# Mutations in a minibinder against a bacterial YlxR domain-containing protein

Target sequence: MTSQTPVRTCVGCREKADQTELVRVALDRSTDPPSVQWDEARRRPGRGAWVHRDPECAARALARGGFARSFRTRVDTAALEEARRLKRQENEGGSEI

Starting binder sequence: GILRILRKYVRRLRRVEGSYSKTRRVKREMMRELSERLLGPGGEEIWDRAYDRVMREVAGSYFLRDVMEDIDEEAEDIIDAAKRAQ

In silico complex, binder last:
Amino acid sequence: MTSQTPVRTCVGCREKADQTELVRVALDRSTDPPSVQWDEARRRPGRGAWVHRDPECAARALARGGFARSFRTRVDTAALEEARRLKRQENEGGSEI
Amino acid sequence: GILRILRKYVRRLRRVEGSYSKTRRVKREMMRELSERLLGPGGEEIWDRAYDRVMREVAGSYFLRDVMEDIDEEAEDIIDAAKRAQ
Repeated sequence: MTSQTPVRTCVGCREKADQTELVRVALDRSTDPPSVQWDEARRRPGRGAWVHRDPECAARALARGGFARSFRTRVDTAALEEARRLKRQENEGGSEI
Repeated sequence: GILRILRKYVRRLRRVEGSYSKTRRVKREMMRELSERLLGPGGEEIWDRAYDRVMREVAGSYFLRDVMEDIDEEAEDIIDAAKRAQ
């Protein structure tokens, strides 16, 4: 029996993994350069890329220009980085209730 | 070109949704036809543009998105292998 779970390549560590272990990112082309956005719900249109849920993989992709390489274009990662920072602040008890 | 090939196979994939075996057959035929074009002049650039457009066209179907992402993984492997052979 063959697996029906899709296999994708993580942009951060460059290893193949089951899609269930990864989070999709996609480009928002309404800006120049296009903005890299998290796409947890898999609703964003266009070409996507995949990153392990482990935050180290996103950090590796950011440090090594992995998103620009994967999308083969210049990209703006600021929104993706902002979303990571805000989530970390909420988890560390900095959130407003 | 590549965009016309992708649109043709998207229509065929819609008709076989729900059949694992028919879907695999269509994917094989699709890759056979694409591989010749991917290795041709400008194939990588044309692929990037055509693939992004088709992924916008199929955004409403998880089935088609999953299949097209399988195709992209194979296309990227072909492109990478061709680069290593140089």

The site on the YlxR domain-containing protein was rich in arginine. Its strands supplied Arg8, Arg24 and Trp50, and its loops supplied Arg29, Arg72 and the stretch from Arg42 to Arg47. The 86-residue binder faced it mainly with helices 3 and 4, largely through acidic side chains.

All structures and binding outcomes were predicted from models of the complex, not measured. Each step mutated the baseline, the best design up to that point, and was compared with it.

Step 1. Mutating binder arginine 24 to methionine, aspartate 66 to asparagine and glutamate 69 to aspartate was computed to be strongly unfavorable. In helix 4, Asp66 had paired with target Arg42, and Glu69 with target Arg8 and Arg24 while hydrogen bonding to Trp50. Binder Arg24, in helix 2, had no lasting contact. The mutant could not be placed reliably; the shorter Asp69 may have fallen short of its partners.

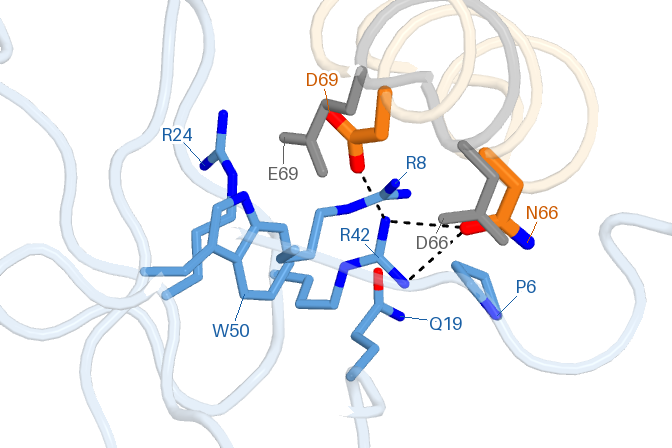
Glutamate 69 to aspartate and aspartate 66 to asparagine, with old side chains gray, new ones orange, and target Arg8, Arg24, Arg42 and Trp50 blue. Dashes in these pictures mark polar contacts in a single prediction; the description keeps to bonds found in a majority of the models.

Step 2. With aspartate 52 to glutamine and glutamate 73 to threonine, the modelled interaction became much weaker. Asp52 in helix 3 had formed a salt bridge with target Arg29 and a hydrogen bond to the Arg47 backbone. Glu73 in helix 4 had engaged target Arg8, Thr9 and Lys16. No dependable pose emerged, plausibly because both helices lost charge that complemented the site.

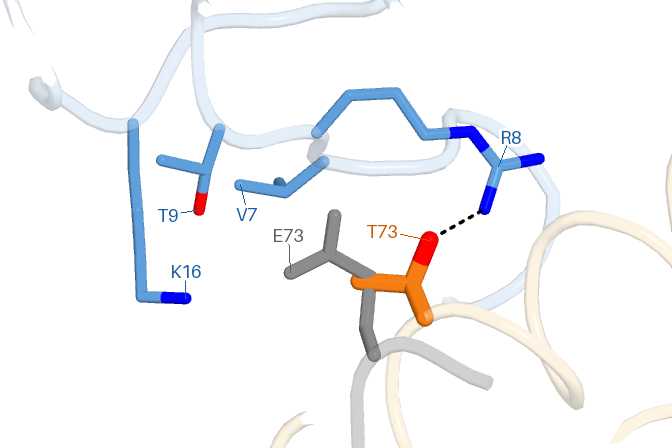
Glutamate 73 to threonine beside target Arg8, Thr9 and Lys16.

Step 3. Aspartate 52 to glutamate with glutamate 69 to tyrosine was computed to be highly unfavorable. The binder's position became uncertain. Glu52 kept the charge that had faced target Arg29 but lengthened the side chain, while Tyr69 offered a bulky neutral ring that could not replace the salt bridges to target Arg8 and Arg24.

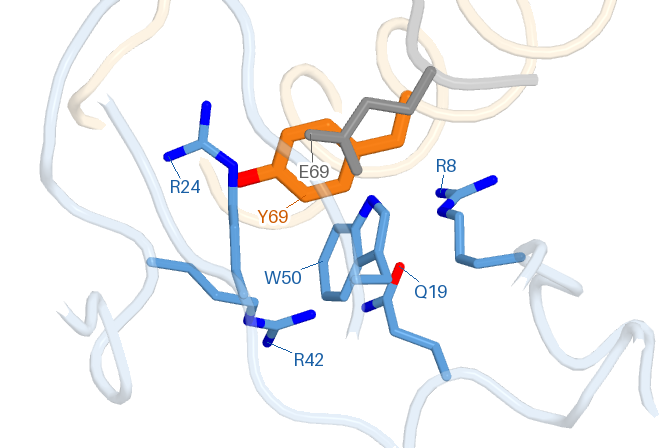
Glutamate 69 to tyrosine among target Arg8, Arg24 and Trp50.

Step 4. Tyrosine 51 to phenylalanine and arginine 56 to valine, both in helix 3, left the modelled interaction about the same and were not kept. Phe51 lay against target Arg47 as tyrosine had, suggesting that the hydroxyl mattered little. Val56 removed a positive charge near target Arg29 but gave up packing against Pro45 and Gly46, and binder Asp52 lost its hydrogen bond to the target backbone. These effects may have cancelled.

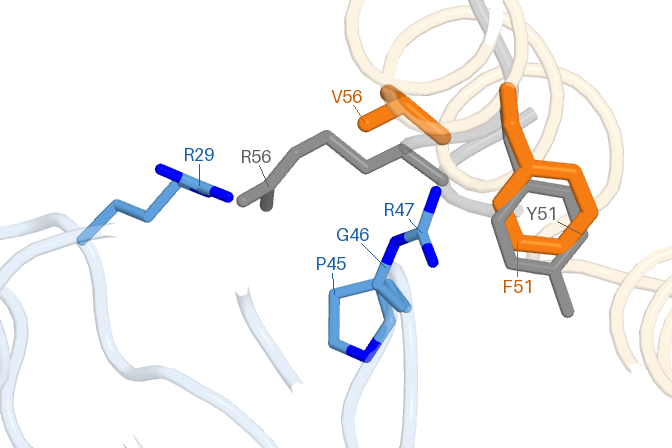
Arginine 56 to valine and tyrosine 51 to phenylalanine with target Arg29, Pro45, Gly46 and Arg47.

Step 5. Arginine 56 to histidine was computed to be favorable and entered the baseline. The mostly neutral histidine removed the like charge near target Arg29 while still resting on Pro45 and Gly46. Binder Met55 gained a backbone-to-backbone hydrogen bond with target Gly46, although binder Asp72 lost its salt bridge to target Arg47. Comparison with valine suggested that the benefit came from relieving repulsion without sacrificing packing.

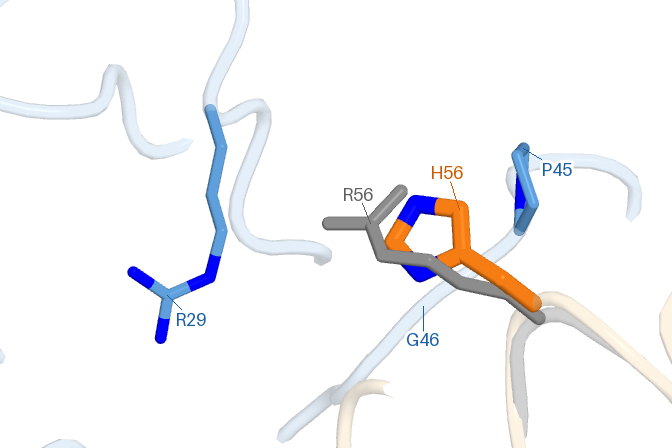
Arginine 56 to histidine near target Arg29, Pro45 and Gly46.

Step 6. Aspartate 48 to tyrosine, aspartate 52 to serine and aspartate 70 to methionine greatly weakened the modelled interaction. In helix 3, Asp48 had paired with target Arg47 and Arg72, and Asp52 with target Arg29; in helix 4, Asp70 had paired with target Arg8. Removing so much complementary charge probably explained the absence of a reliable complex.

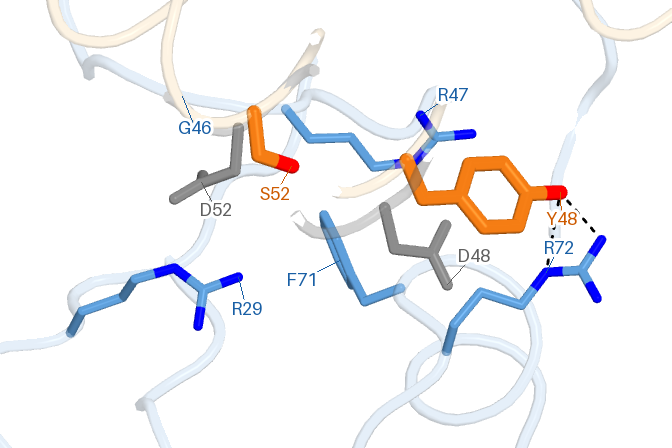
Aspartate 48 to tyrosine and aspartate 52 to serine with target Arg29, Arg47 and Arg72.

Step 7. The combination of aspartate 48 to glutamate, glutamate 69 to leucine and isoleucine 79 to valine was computed to be very unfavorable. Its pose could not be trusted. Glu48 preserved the charge, and Ile79 in helix 4 had only grazed target Arg72. Leu69 was thus the likeliest cause, being unable to pair with target Arg24 and Arg42 or hydrogen bond to Trp50.

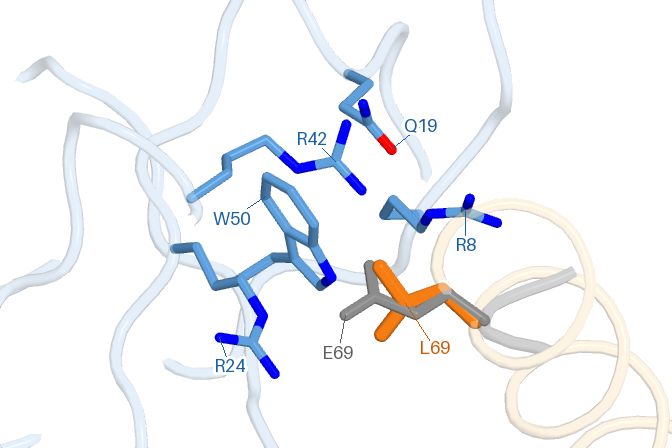
Glutamate 69 to leucine, overlaid on the earlier design's pose, with target Arg24, Arg42 and Trp50.

Step 8. After aspartate 52 to glutamate, aspartate 70 to glycine and glutamate 73 to leucine, the modelled interaction was far weaker. No clear binding mode remained. Helix 4 had lost acids facing target Arg8 and Lys16, and glycine may also have loosened the helix. The effect of Glu52 could not be separated.

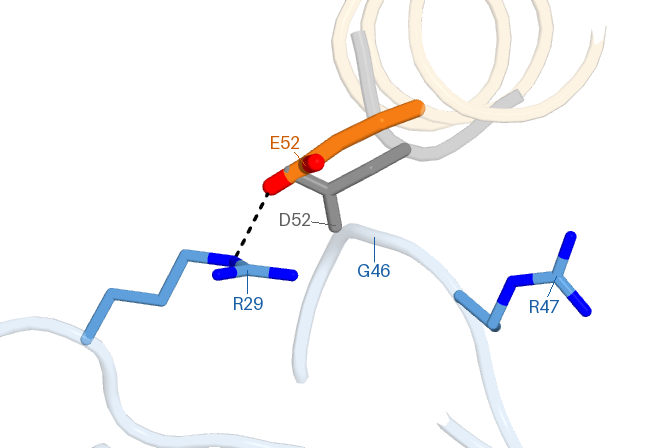
Aspartate 52 to glutamate beside target Arg29, Gly46 and Arg47.

Step 9. Histidine 56 to asparagine with glutamate 73 to leucine was computed to be strongly unfavorable. The binder had no well-defined placement. Asn56 lacked the ring that had covered target Pro45 and Gly46, and the Leu73 side chain could neither hydrogen bond to target Thr9 nor pair with Lys16. Either loss could have contributed.

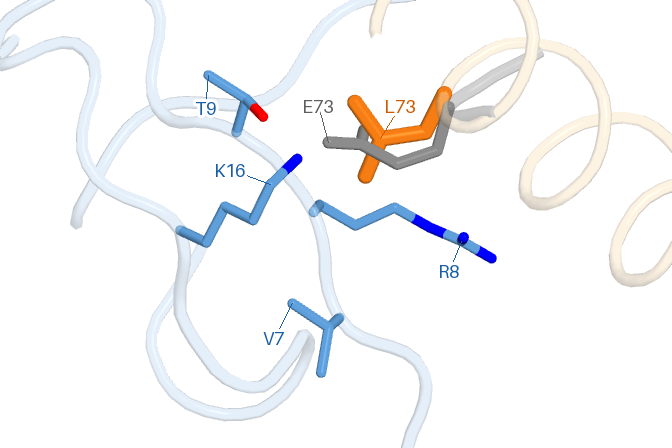
Glutamate 73 to leucine, overlaid on the earlier design's pose, with target Arg8, Thr9 and Lys16.

Step 10. Mutating aspartate 66 to glutamate and aspartate 70 to tyrosine made the modelled interaction much weaker. These aspartates, a turn apart on helix 4, had paired with target Arg42 and Arg8 respectively. No credible pose was found, perhaps because one charge was displaced and the other exchanged for a large ring.

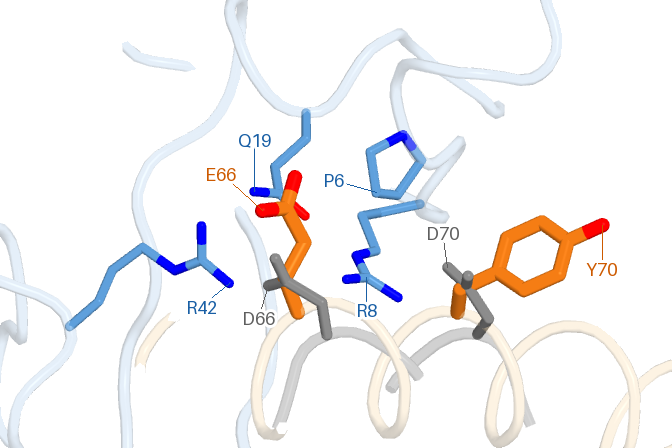
Aspartate 66 to glutamate and aspartate 70 to tyrosine near target Pro6, Arg8, Gln19 and Arg42.

Step 11. Glutamate 76 to leucine alone was computed to be highly unfavorable. In helix 4, Leu76 still touched target Arg47 and Arg72, but packing replaced the salt bridges. Binder Asp48 switched from target Arg72 to Arg29, and binder Glu44 and Asp52 lost packing. New salt bridges from binder Asp72 and Asp80, to target Arg47 and Arg72 respectively, apparently did not compensate.

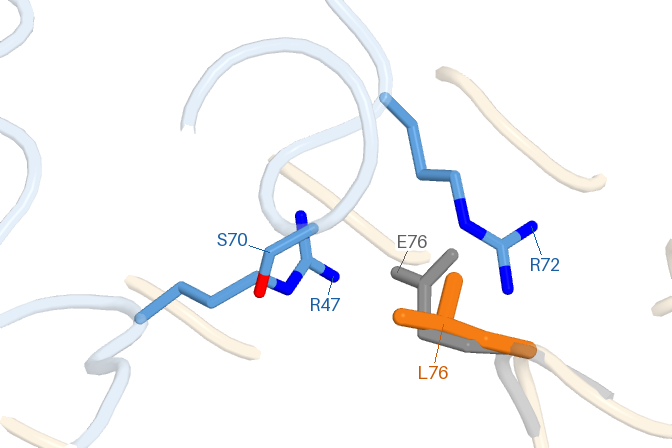
Glutamate 76 to leucine, with the old binder overlaid on the new pose, beside target Arg47, Ser70 and Arg72.

Step 12. With tyrosine 62 to histidine and aspartate 66 to asparagine, the modelled interaction grew stronger, and both were carried forward. His62 in helix 4 lost the tyrosine's packing against target Arg42. Asn66 exchanged a salt bridge with that arginine for a hydrogen bond, and its backbone bonded to target Arg8. Binder Glu69 lost its hydrogen bond to target Trp50. These contacts did not clearly explain the gain, but it suggested that Asn66 had not been the main problem in step 1.

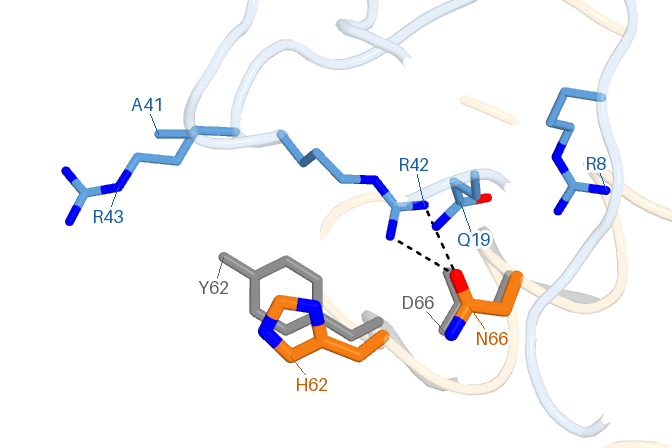
Aspartate 66 to asparagine and tyrosine 62 to histidine with target Arg8, Gln19, Ala41 and Arg42.

Step 13. Methionine 55 to leucine, glutamate 69 to arginine and aspartate 70 to glycine were together computed to be very unfavorable. The complex could not be modelled with confidence. Met55 in helix 3 had rested on target Gly46, and Asp70 had paired with target Arg8. Reversing the charge at position 69, opposite target Arg24 and Arg42, probably turned attraction into repulsion.

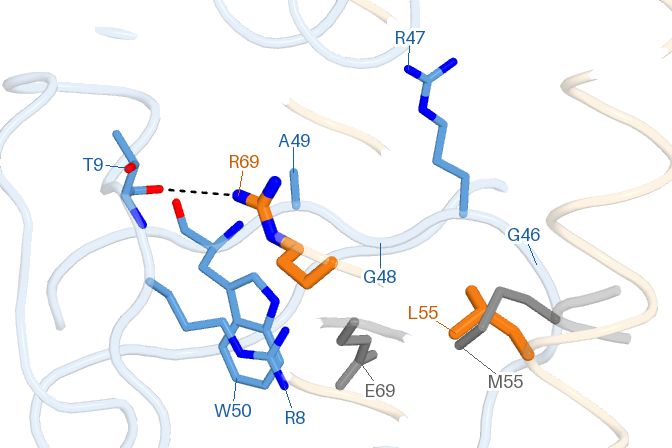
Glutamate 69 to arginine and methionine 55 to leucine with target Arg8, Gly46, Arg47 and Trp50.

Step 14. Arginine 65 to glutamate, glutamate 69 to glutamine and glutamate 73 to aspartate, all in helix 4, sharply weakened the modelled interaction. Glu65 gained a salt bridge to target Arg42 but lost hydrogen bonds to that loop's backbone. Gln69 traded its salt bridges for hydrogen bonds to target Gly48 and Trp50, and Asp73 paired with target Arg8 but released Thr9 and Lys16. The new contacts seemed to be worth less than the old.

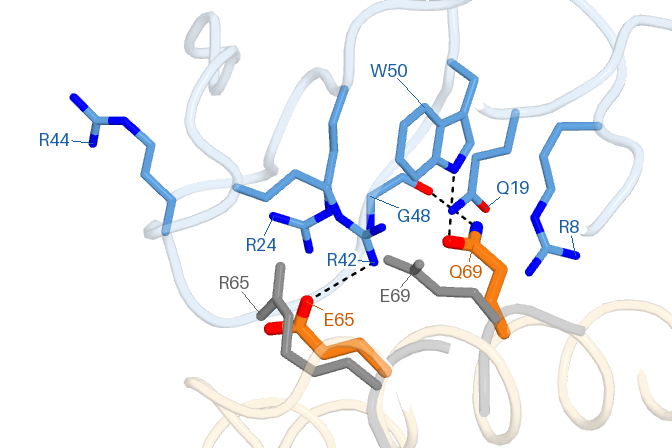
Glutamate 69 to glutamine and arginine 65 to glutamate among target Arg24, Arg42, Gly48 and Trp50.

Step 15. Tyrosine 20 to glutamate, histidine 56 to arginine and glutamate 76 to threonine were computed to be strongly unfavorable. Glu20 in helix 2 only brushed the target's N-terminus. Arg56 restored the like charge near target Arg29, and Thr76 scarcely reached target Arg47 and Arg72. Steps 5 and 11 suggested that both of the latter mutations were costly.

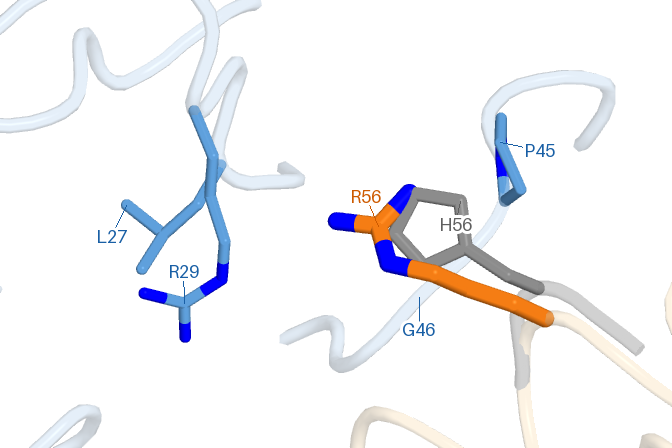
Histidine 56 to arginine near target Arg29, Pro45 and Gly46.

Step 16. Glutamate 44 to tryptophan with aspartate 52 to methionine, both in helix 3, gave a far weaker modelled interaction. Trp44 lay against target Arg47 and Arg72, and Met52 against target Arg29, but the salt bridge and hydrogen bond of Asp52 disappeared. Binder His56 and Ala59 also lost packing against target Gly46 and Pro45. Hydrophobic bulk appeared to be a poor substitute for charge here.

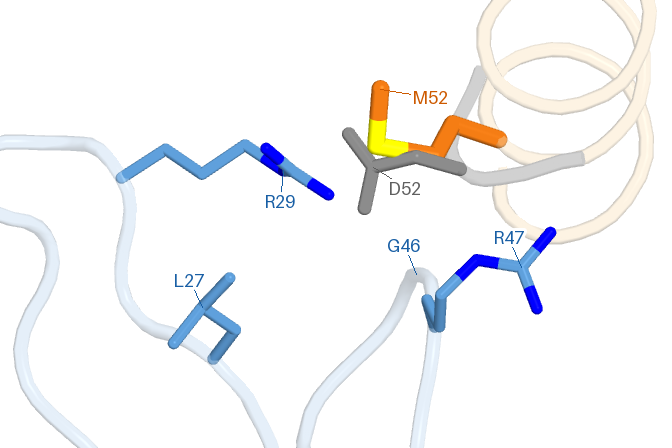
Aspartate 52 to methionine beside target Arg29, Gly46 and Arg47.

Step 17. Mutating binder arginine 24 to glycine was computed to be roughly neutral, and the baseline was retained. Neither residue made a persistent contact with the target, consistent with this helix 2 position lying outside the interface.

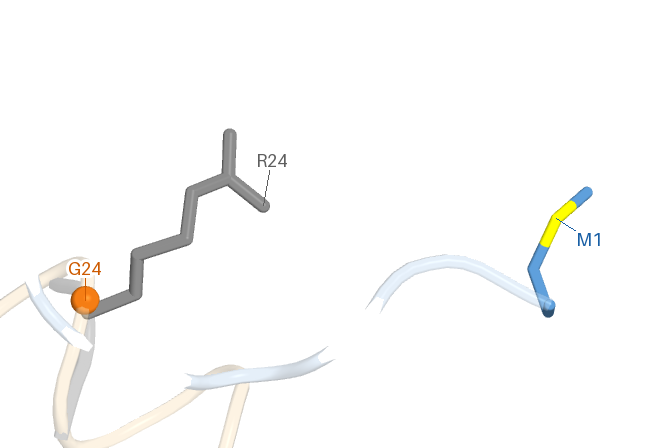
Binder arginine 24 to glycine, shown with target Met1.

Step 18. Glycine 43 to alanine, arginine 65 to glutamine and glutamate 76 to leucine strengthened the modelled interaction and were kept. Gln65 removed a positive charge beside target Arg24 and Arg42, packed against both, and hydrogen bonded to the side chain and backbone of Arg42. Ala43 had no steady contact but may have stabilized helix 3. Leu76 touched target Arg72 in place of the former salt bridges. Because that mutation had been damaging alone on an earlier baseline, Gln65 was a plausible source of the gain, though no variant isolated it.

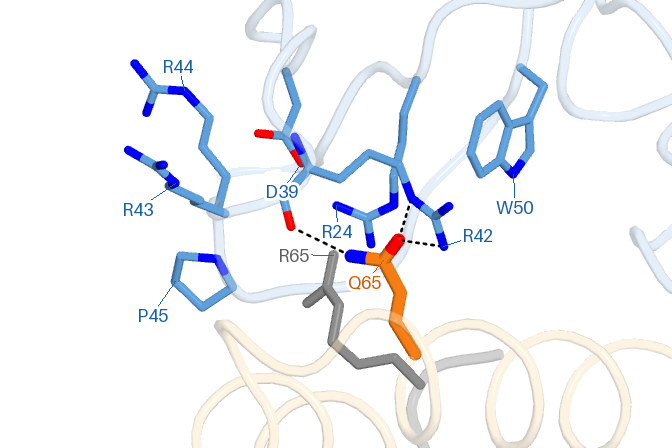
Arginine 65 to glutamine among target Arg24, Asp39, Arg42 and Arg44.

The design from step 18 was the best overall, with a predicted interaction far stronger than the starting binder's and a confidently modelled interface. It carried Ala43, His56, His62, Gln65, Asn66 and Leu76.

Final binder sequence: GILRILRKYVRRLRRVEGSYSKTRRVKREMMRELSERLLGPGAEEIWDRAYDRVMHEVAGSHFLQNVMEDIDEEALDIIDAAKRAQ

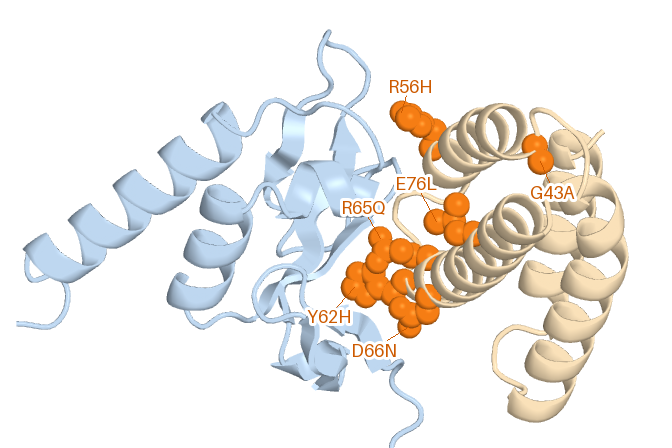
The whole final complex, with the target pale blue, the binder pale orange and side chains that differ from the start as orange spheres.

The predictions favored an acidic binder face opposite the target's arginines. In the final model, binder Glu69 engaged target Arg8, Arg24 and Trp50, Asp70 paired with target Arg8, and Asp48 bridged target Arg29 and Arg47. Binder Glu44, Asp72 and Asp80 added further salt bridges. Every variant that altered Asp48, Asp52, Glu69, Asp70 or Glu73 fared far worse, even when the replacement was another acid. Those mutations always came with others, however, and Asp52 and Glu73 were not among the final contacts.

Along the target loop from Arg42 to Gly46, the predictions favored neutral side chains able to pack or hydrogen bond: the original Met55 and the new His56, His62, Gln65 and Asn66, of which only His56 was tested alone. They argued against arginine at binder position 56 and probably 65, and against exchanging interface acids for hydrophobic residues or glycine. Leu76 was an exception only in company with Ala43 and Gln65.